# Recognizing a glycine-rich loop on a galactitol IIB protein

A loop with few side chains offers little to grip, and a partner that covers it must compensate for the water stripped from its backbone. The target, the galactitol-specific IIB component of a Bacillota phosphotransferase system, posed this problem, with nonpolar and acidic patches nearby. All complexes described here were computer models, and every binding outcome was predicted from them rather than measured.

Target sequence: MKILTVCGAGQGTSLLLKMNIQEIADELDLDVEVDNTSISTAKTANADLILAGEYHAENAEELEKPVITVEDFMDKEEIKHKLEEFLKKGE

Starting 77-residue minibinder: SIKFTVKEVIKLFEKWDAKLANGDKEAANDVVKKLRQSDHPNVIKAADLLKFIVDGELPPGSAEVVELLLKIVKDLQ

Here is the predicted structure of the unmutated complex.
């Protein structure tokens, strides 16, 4: 499964999100590939799931892929819960 | 001055990033002004660099800004 974290023109916040998703995926023994990128690059990339902050959510919806909005990038329980809910819906 | 949490700094960086990507320089600079209210020297320094990006004096994606954000997150955790 390929996950992208997205940002606009700024630096570092999508990388923070990527790092925390990777830790959670390792804890859950999930086979995932996680990368961070810009929304413009994400338009031409392959991904199964997008994670983004609230300020990017509207633009991320234009990517026509499933989007999870994360309120607190440092809250591993929020991210874990939202990932588990997404995987549950895929059953 | 304001003692921002790590969550608040990340949210302000996200807001700045989204506003600038949408071409809203005024809203991006409002975030810079908010960040400059910080009591943390590295947050103030980061805010000044973010303003340079808005003004075209520093390219987007500057490693210096990324490194400052990571240092701020580590300091505030």
């Amino acid at each position: 499964m390929k996950i992208l974290t997205v940002c606009g023109a700024g630096q570092g916040t999508s990388l923070l999100l990527k790092m925390n998703i990777q830790e959670i995926a390792d804890e859950l023994d999930l086979d995932v590939e996680v990368d961070n990128t810009s929304i413009s690059t994400a338009k031409t990339a392959n991904a199964d799931l997008i994670l983004a902050g609230e300020y990017h959510a509207e633009n991320a919806e234009e990517l026509e892929k499933p989007v999870i909005t994360v309120e607190d990038f440092m809250d591993k329980e929020e991210i874990k819960h939202k990932l588990e809910e997404f995987l549950k819906k895929g059953e | 001055s304001i003692k921002f949490t790590v969550k608040e700094v990340i949210k302000l960086f996200e807001k700045w990033d989204a506003k600038l990507a949408n071409g809203d320089k005024e809203a991006a600079n409002d975030v810079v002004k908010k960040l400059r209210q910080s009591d943390h020297p590295n947050v103030i320094k980061a805010a000044d660099l973010l303003k340079f990006i808005v003004d075209g004096e520093l390219p987007p994606g500057s490693a210096e800004v990324v490194e400052l954000l990571l240092k701020i997150v580590k300091d505030l955790q």

The glycine-rich loop spanned target Gly8 to Gly12. Every mutation was made in the binder, and each variant was compared with the working design, the best up to that point.

## Along binder helix 1

The first variant put tyrosine in place of Lys11 and histidine in place of Trp16. Lys11 had formed a salt bridge with target Glu54 and a hydrogen bond to the Glu71 backbone, while Trp16 made no steady contact. A large loss was predicted, and the complex could not be modelled reliably. Removing a positive charge beside acidic residues may have contributed, but the mutations could not be separated.

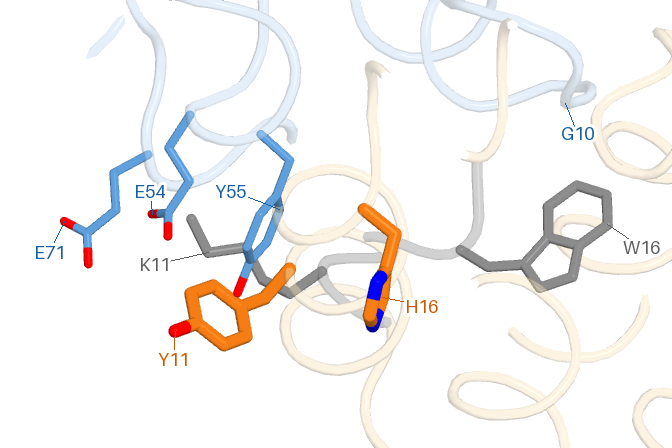
Tyrosine for Lys11 and histidine for Trp16, laid onto the earlier pose near target Glu54 and Glu71, with old side chains gray, new ones orange and target residues blue. The close-ups each come from a single predicted structure, whose polar contacts are dashed; a bond that most other predictions lack is treated as absent in the text.

Next came asparagine in place of both Trp16 and Asp17. The aspartate had hydrogen-bonded to target His56 and the backbone of Gly8 through Gly10. This too brought a large predicted loss, with no dependable binding geometry. A neutral amide probably suited the loop's NH groups less than a carboxylate, although asparagine at 16 could also have disturbed the helix.

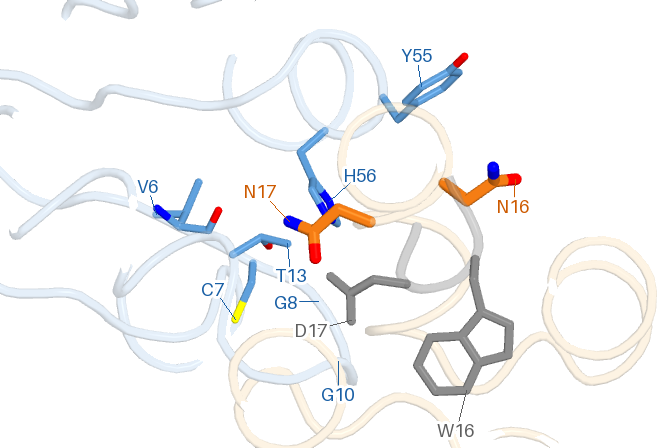
Asparagines for Trp16 and Asp17, laid onto the earlier pose near target Gly8, Gly10 and His56.

Leucine in place of Trp16, still a residue without steady target contact, gave a predicted gain and entered the working design. The leucine made no lasting contact either, but binder Glu14 and Asp17 acquired hydrogen bonds to target Thr13 and Gln11, respectively. The effect was presumably indirect, perhaps through the seating of helix 1.

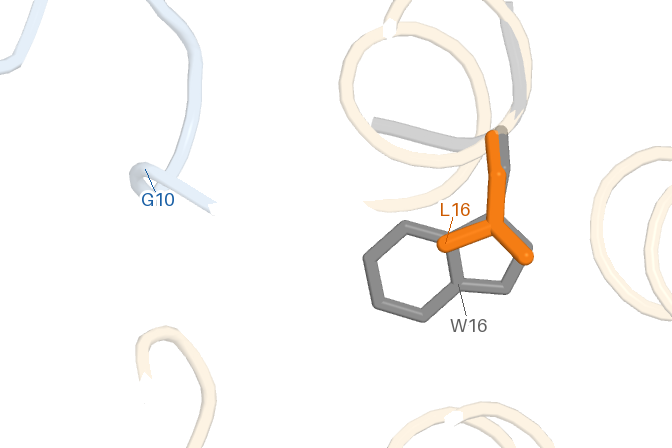
Leucine for Trp16, with target Gly10.

## Around target Gly8, Gln11 and Thr13

Phenylalanine was tried in place of Leu50, which lay on helix 3 against target Gln11. The predicted loss was large. The ring still touched Gln11, but binder Glu14 lost its bond to target Thr13, and binder Lys11 its salt bridge to target Glu71. The added bulk may have shifted the whole binder.

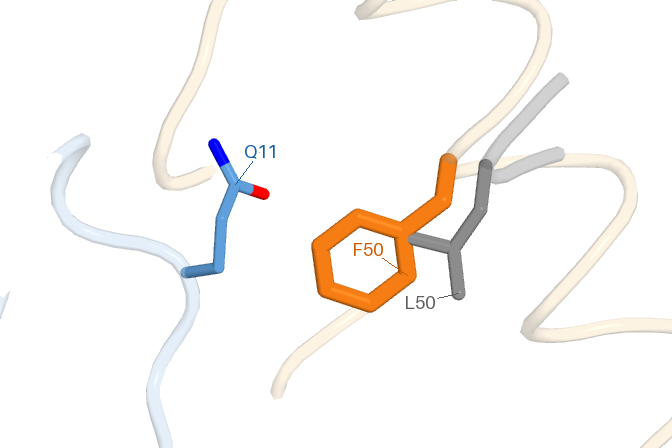
Phenylalanine for Leu50, beside target Gln11.

Another variant combined tyrosine in place of Ala21, which only grazed target Gly8, with leucine in place of Lys34, which had no steady contact. A gain was predicted, and both were kept. Tyr21 packed against target Gly8, Ile39 and Asn59 and hydrogen-bonded to Glu62, while binder Leu34 stayed clear. The ring's reach was the likelier explanation, though this pairing could not establish it.

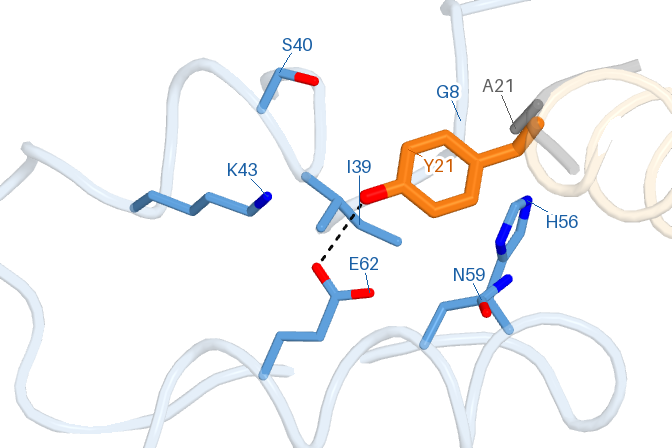
Tyrosine for Ala21, among target Gly8, Ile39, Asn59 and Glu62.

Aspartate in place of Glu14 was paired with asparagine in place of Leu50. The glutamate had bonded to target Thr13 and touched Phe73; the leucine had rested on Gln11. The pair earned a predicted gain and joined the working design. Asp14 hydrogen-bonded to target Thr13 and His56, and Asn50 to target Gln11. Either short polar side chain, or both, could have improved the fit.

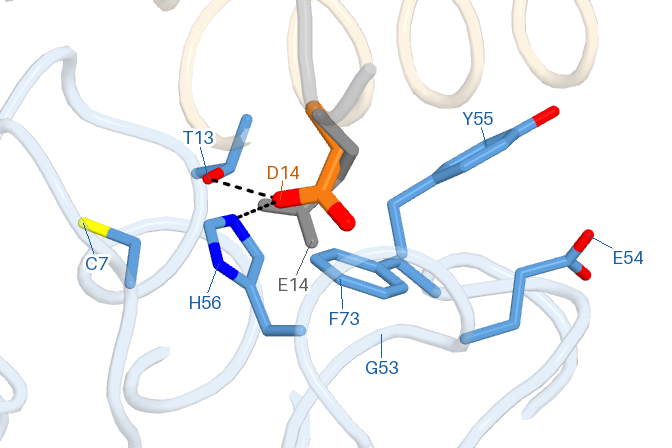
Aspartate for Glu14, near target Thr13, His56 and Phe73.

Lysine in place of Asp14, the partner of target Thr13 and His56, came with asparagine in place of Leu69, which covered target Gly12 and Thr13 from helix 4. The result was a large predicted loss. Lys14 formed a salt bridge with target Glu54, but binder Lys11 lost its own, and Asn69 traded packing for a bond to the target Gln11 backbone. The new polar contacts apparently did not repay those they displaced.

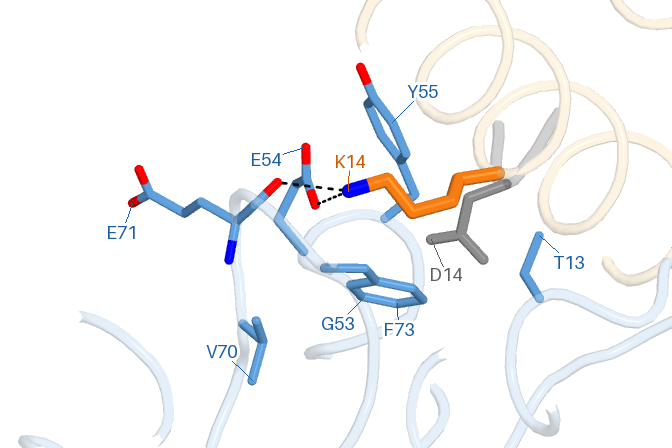
Lysine for Asp14, near target Thr13, Glu54 and Glu71.

Isoleucine in place of Tyr21, whose side chain reached target Gly8, Ile39, Asn59 and Glu62, led to a predicted loss. Only the Gly8 contact survived, and binder Asp17 lost part of its hold on the loop. This single mutation supported the idea that tyrosine's reach mattered.

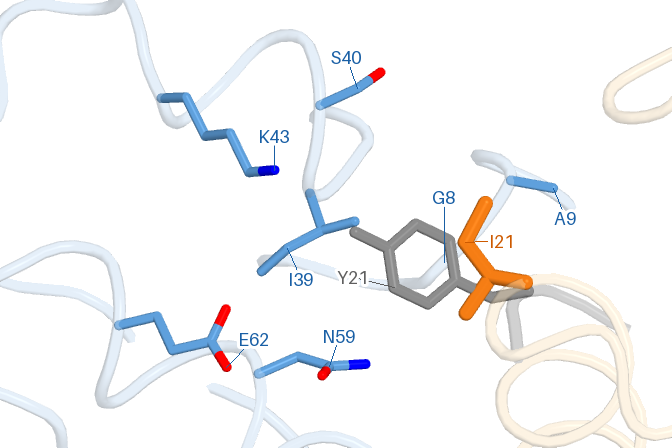
Isoleucine for Tyr21, with target Gly8, Ile39, Asn59 and Glu62.

## Target Tyr55 and the loop backbone

With threonine in place of Lys15, which leaned on target Tyr55, a loss was predicted. The contact persisted, but the salt bridge from binder Lys11 to target Glu54 disappeared. Threonine's branched side chain is less favorable in helices and may have unsettled this stretch.

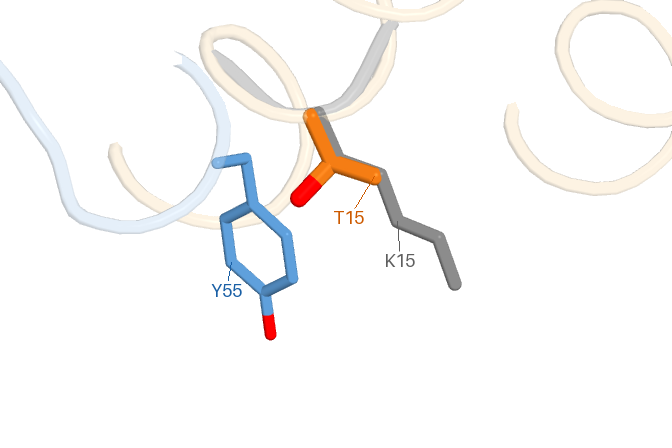
Threonine for Lys15, beside target Tyr55.

Tyrosine in place of Val6, which touched target Met74, accompanied threonine in place of Asp17, by now bonded to the target backbone from Gly8 through Gln11. Together they incurred a large predicted loss. Tyr6 added a hydrogen bond to target Asp72, but Thr17 held only target His56. Leaving the loop without its carboxylate was the probable cost, though it was not isolated.

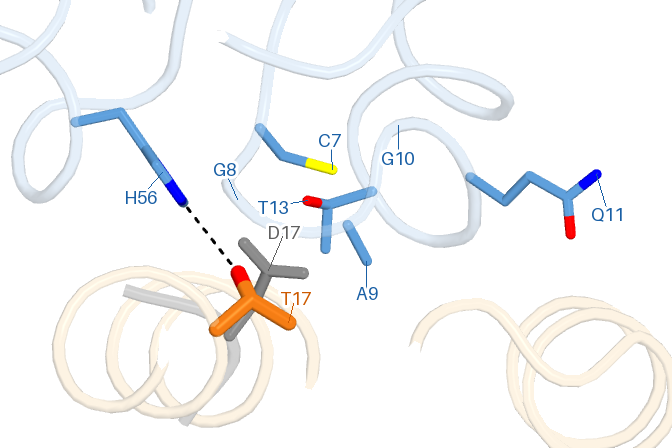
Threonine for Asp17, facing target Gly8 through Gln11 and His56.

Isoleucine in place of Val66, which sat against target Gln11 and Gly12, left predicted binding essentially unchanged. It touched only Gly12, so the extra carbon seemed to buy nothing, and valine stayed.

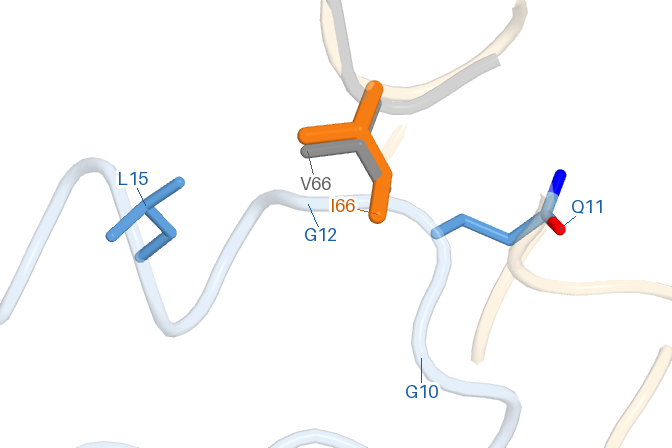
Isoleucine for Val66, near target Gln11 and Gly12.

## The target Leu16 patch and its borders

One variant carried alanine in place of Asp14, which bonded to target Thr13 and His56, and glutamine in place of Val73, which packed on target Leu16 and Met74. A large predicted loss followed. Ala14 made no hydrogen bonds to the target, and Gln73 kept only Met74. Polar and nonpolar complementarity both appeared to suffer, in unknown proportions.

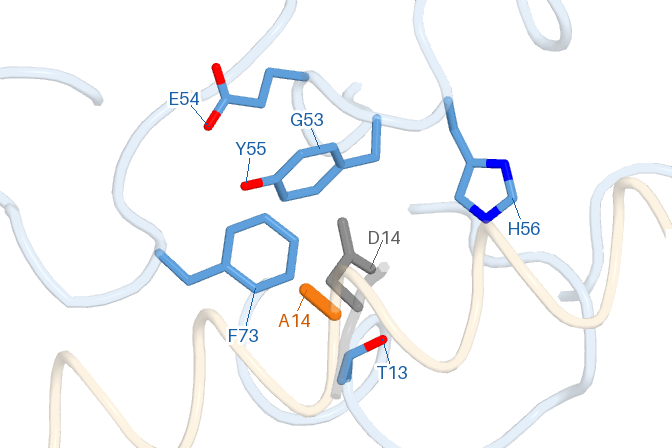
Alanine for Asp14, near target Thr13 and His56.

Phenylalanine in place of Leu69, then touching target Gly12 and Thr13, produced a predicted gain and was adopted. The ring kept those contacts and extended to target Leu16. Glycine's lack of a side chain plausibly left room for a broad, flat group to bury more surface.

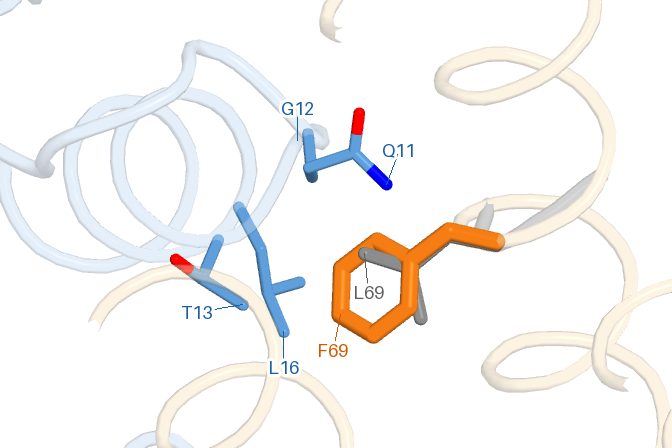
Phenylalanine for Leu69, against target Gly12, Thr13 and Leu16.

Tyrosine in place of the loop-binding Asp17 was combined with tryptophan in place of Leu70, which contacted target Leu15 and Leu16. The models predicted a large loss. Trp70 additionally reached target Met19, but Tyr17, despite a hydrogen bond to target Gln11, lacked aspartate's backbone network. The extra packing probably could not compensate.

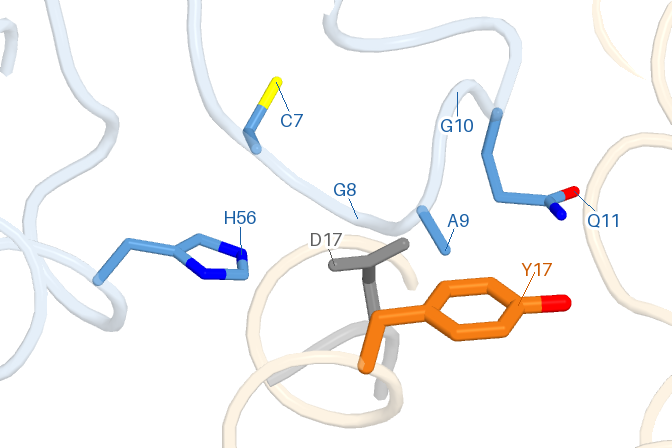
Tyrosine for Asp17, near target Gly8, Gln11 and His56.

For leucine in place of Ile10, which nestled among target Leu16, Phe73 and Met74, the prediction was a loss. Leucine touched the same residues, but binder Leu70 slipped off target Leu16. Since the two side chains are isomers, shape presumably mattered more than hydrophobicity.

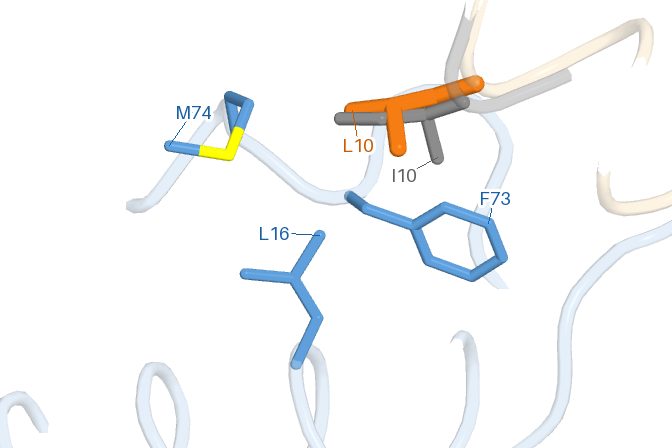
Leucine for Ile10, among target Leu16, Phe73 and Met74.

Lysine in place of Asn50, which bonded to target Gln11, went with histidine in place of Leu70, the neighbor of target Leu15 and Leu16. This meant a large predicted loss. Lys50 found no steady partner, while His70 retained the leucine contacts and bonded to the target Gln11 backbone. The lost side-chain bond, a polar ring on a nonpolar patch, or both may have been responsible.

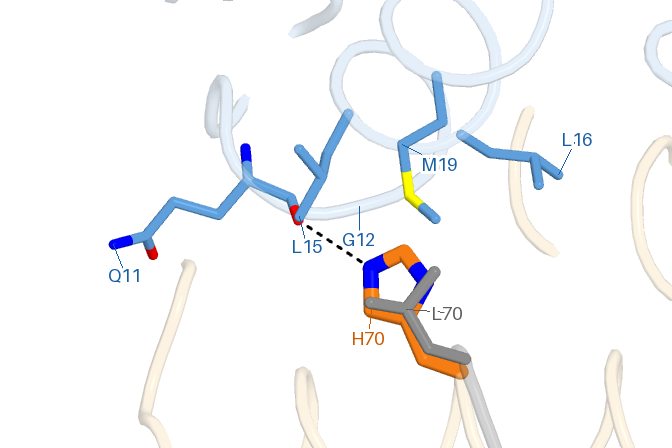
Histidine for Leu70, near target Gln11, Leu15 and Leu16.

Methionine was put in place of both Lys15, beside target Tyr55, and Phe69, over target Gly12, Thr13 and Leu16. The variant showed a large predicted loss. Met15 still touched Tyr55, but Met69 reached only Gly12, and several binder contacts with target Gln11 vanished. A flexible chain probably replaced the ring poorly, though Met15 may have shared the cost.

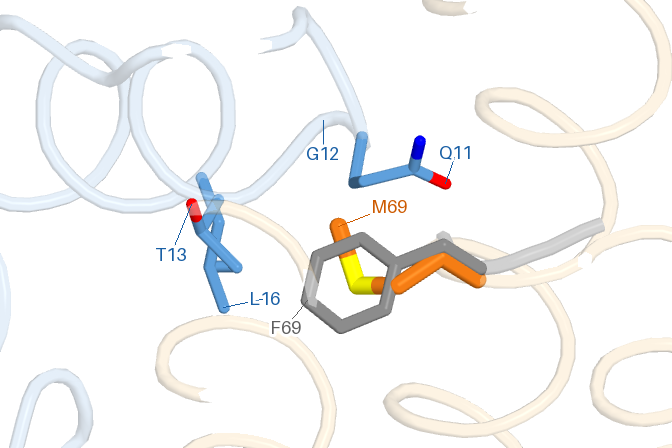
Methionine for Phe69, near target Gly12, Thr13 and Leu16.

## The assembled interface

The best design carried the binder substitutions Asp14, Leu16, Tyr21, Leu34, Asn50 and Phe69. It showed a large predicted gain over the start, with a confidently modelled interface.

Final sequence: SIKFTVKEVIKLFDKLDAKLYNGDKEAANDVVKLLRQSDHPNVIKAADLNKFIVDGELPPGSAEVVELFLKIVKDLQ

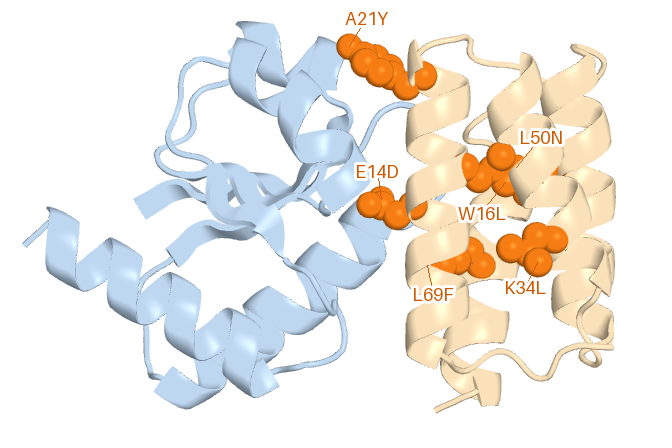
The final complex, with the target pale blue, the binder pale orange and side chains that differ from the start as orange spheres.

The predictions favored short polar side chains around the loop: binder Asp17 against its backbone, Asp14 between target Thr13 and His56, and Asn50 beside target Gln11. They also favored binder Lys11 facing target Glu54 and Glu71, and Lys15 along target Tyr55. The evidence for positions 11, 14 and 17, and for asparagine at 50, came from paired mutations.

Farther out, the models preferred aromatic reach, with binder Tyr21 extending toward target Ile39 and Asn59, and Phe69 covering target Gly12 through to Leu16. Binder Ile10, Leu70 and Val73 completed the nonpolar cover, while leucine at binder position 16 appeared to help indirectly.

The predictions argued against replacing Asp17, enlarging position 50, reshaping Ile10, shortening Tyr21 or making the nonpolar face of helix 4 polar. New contacts generally did not help when they came at the expense of those already holding the loop.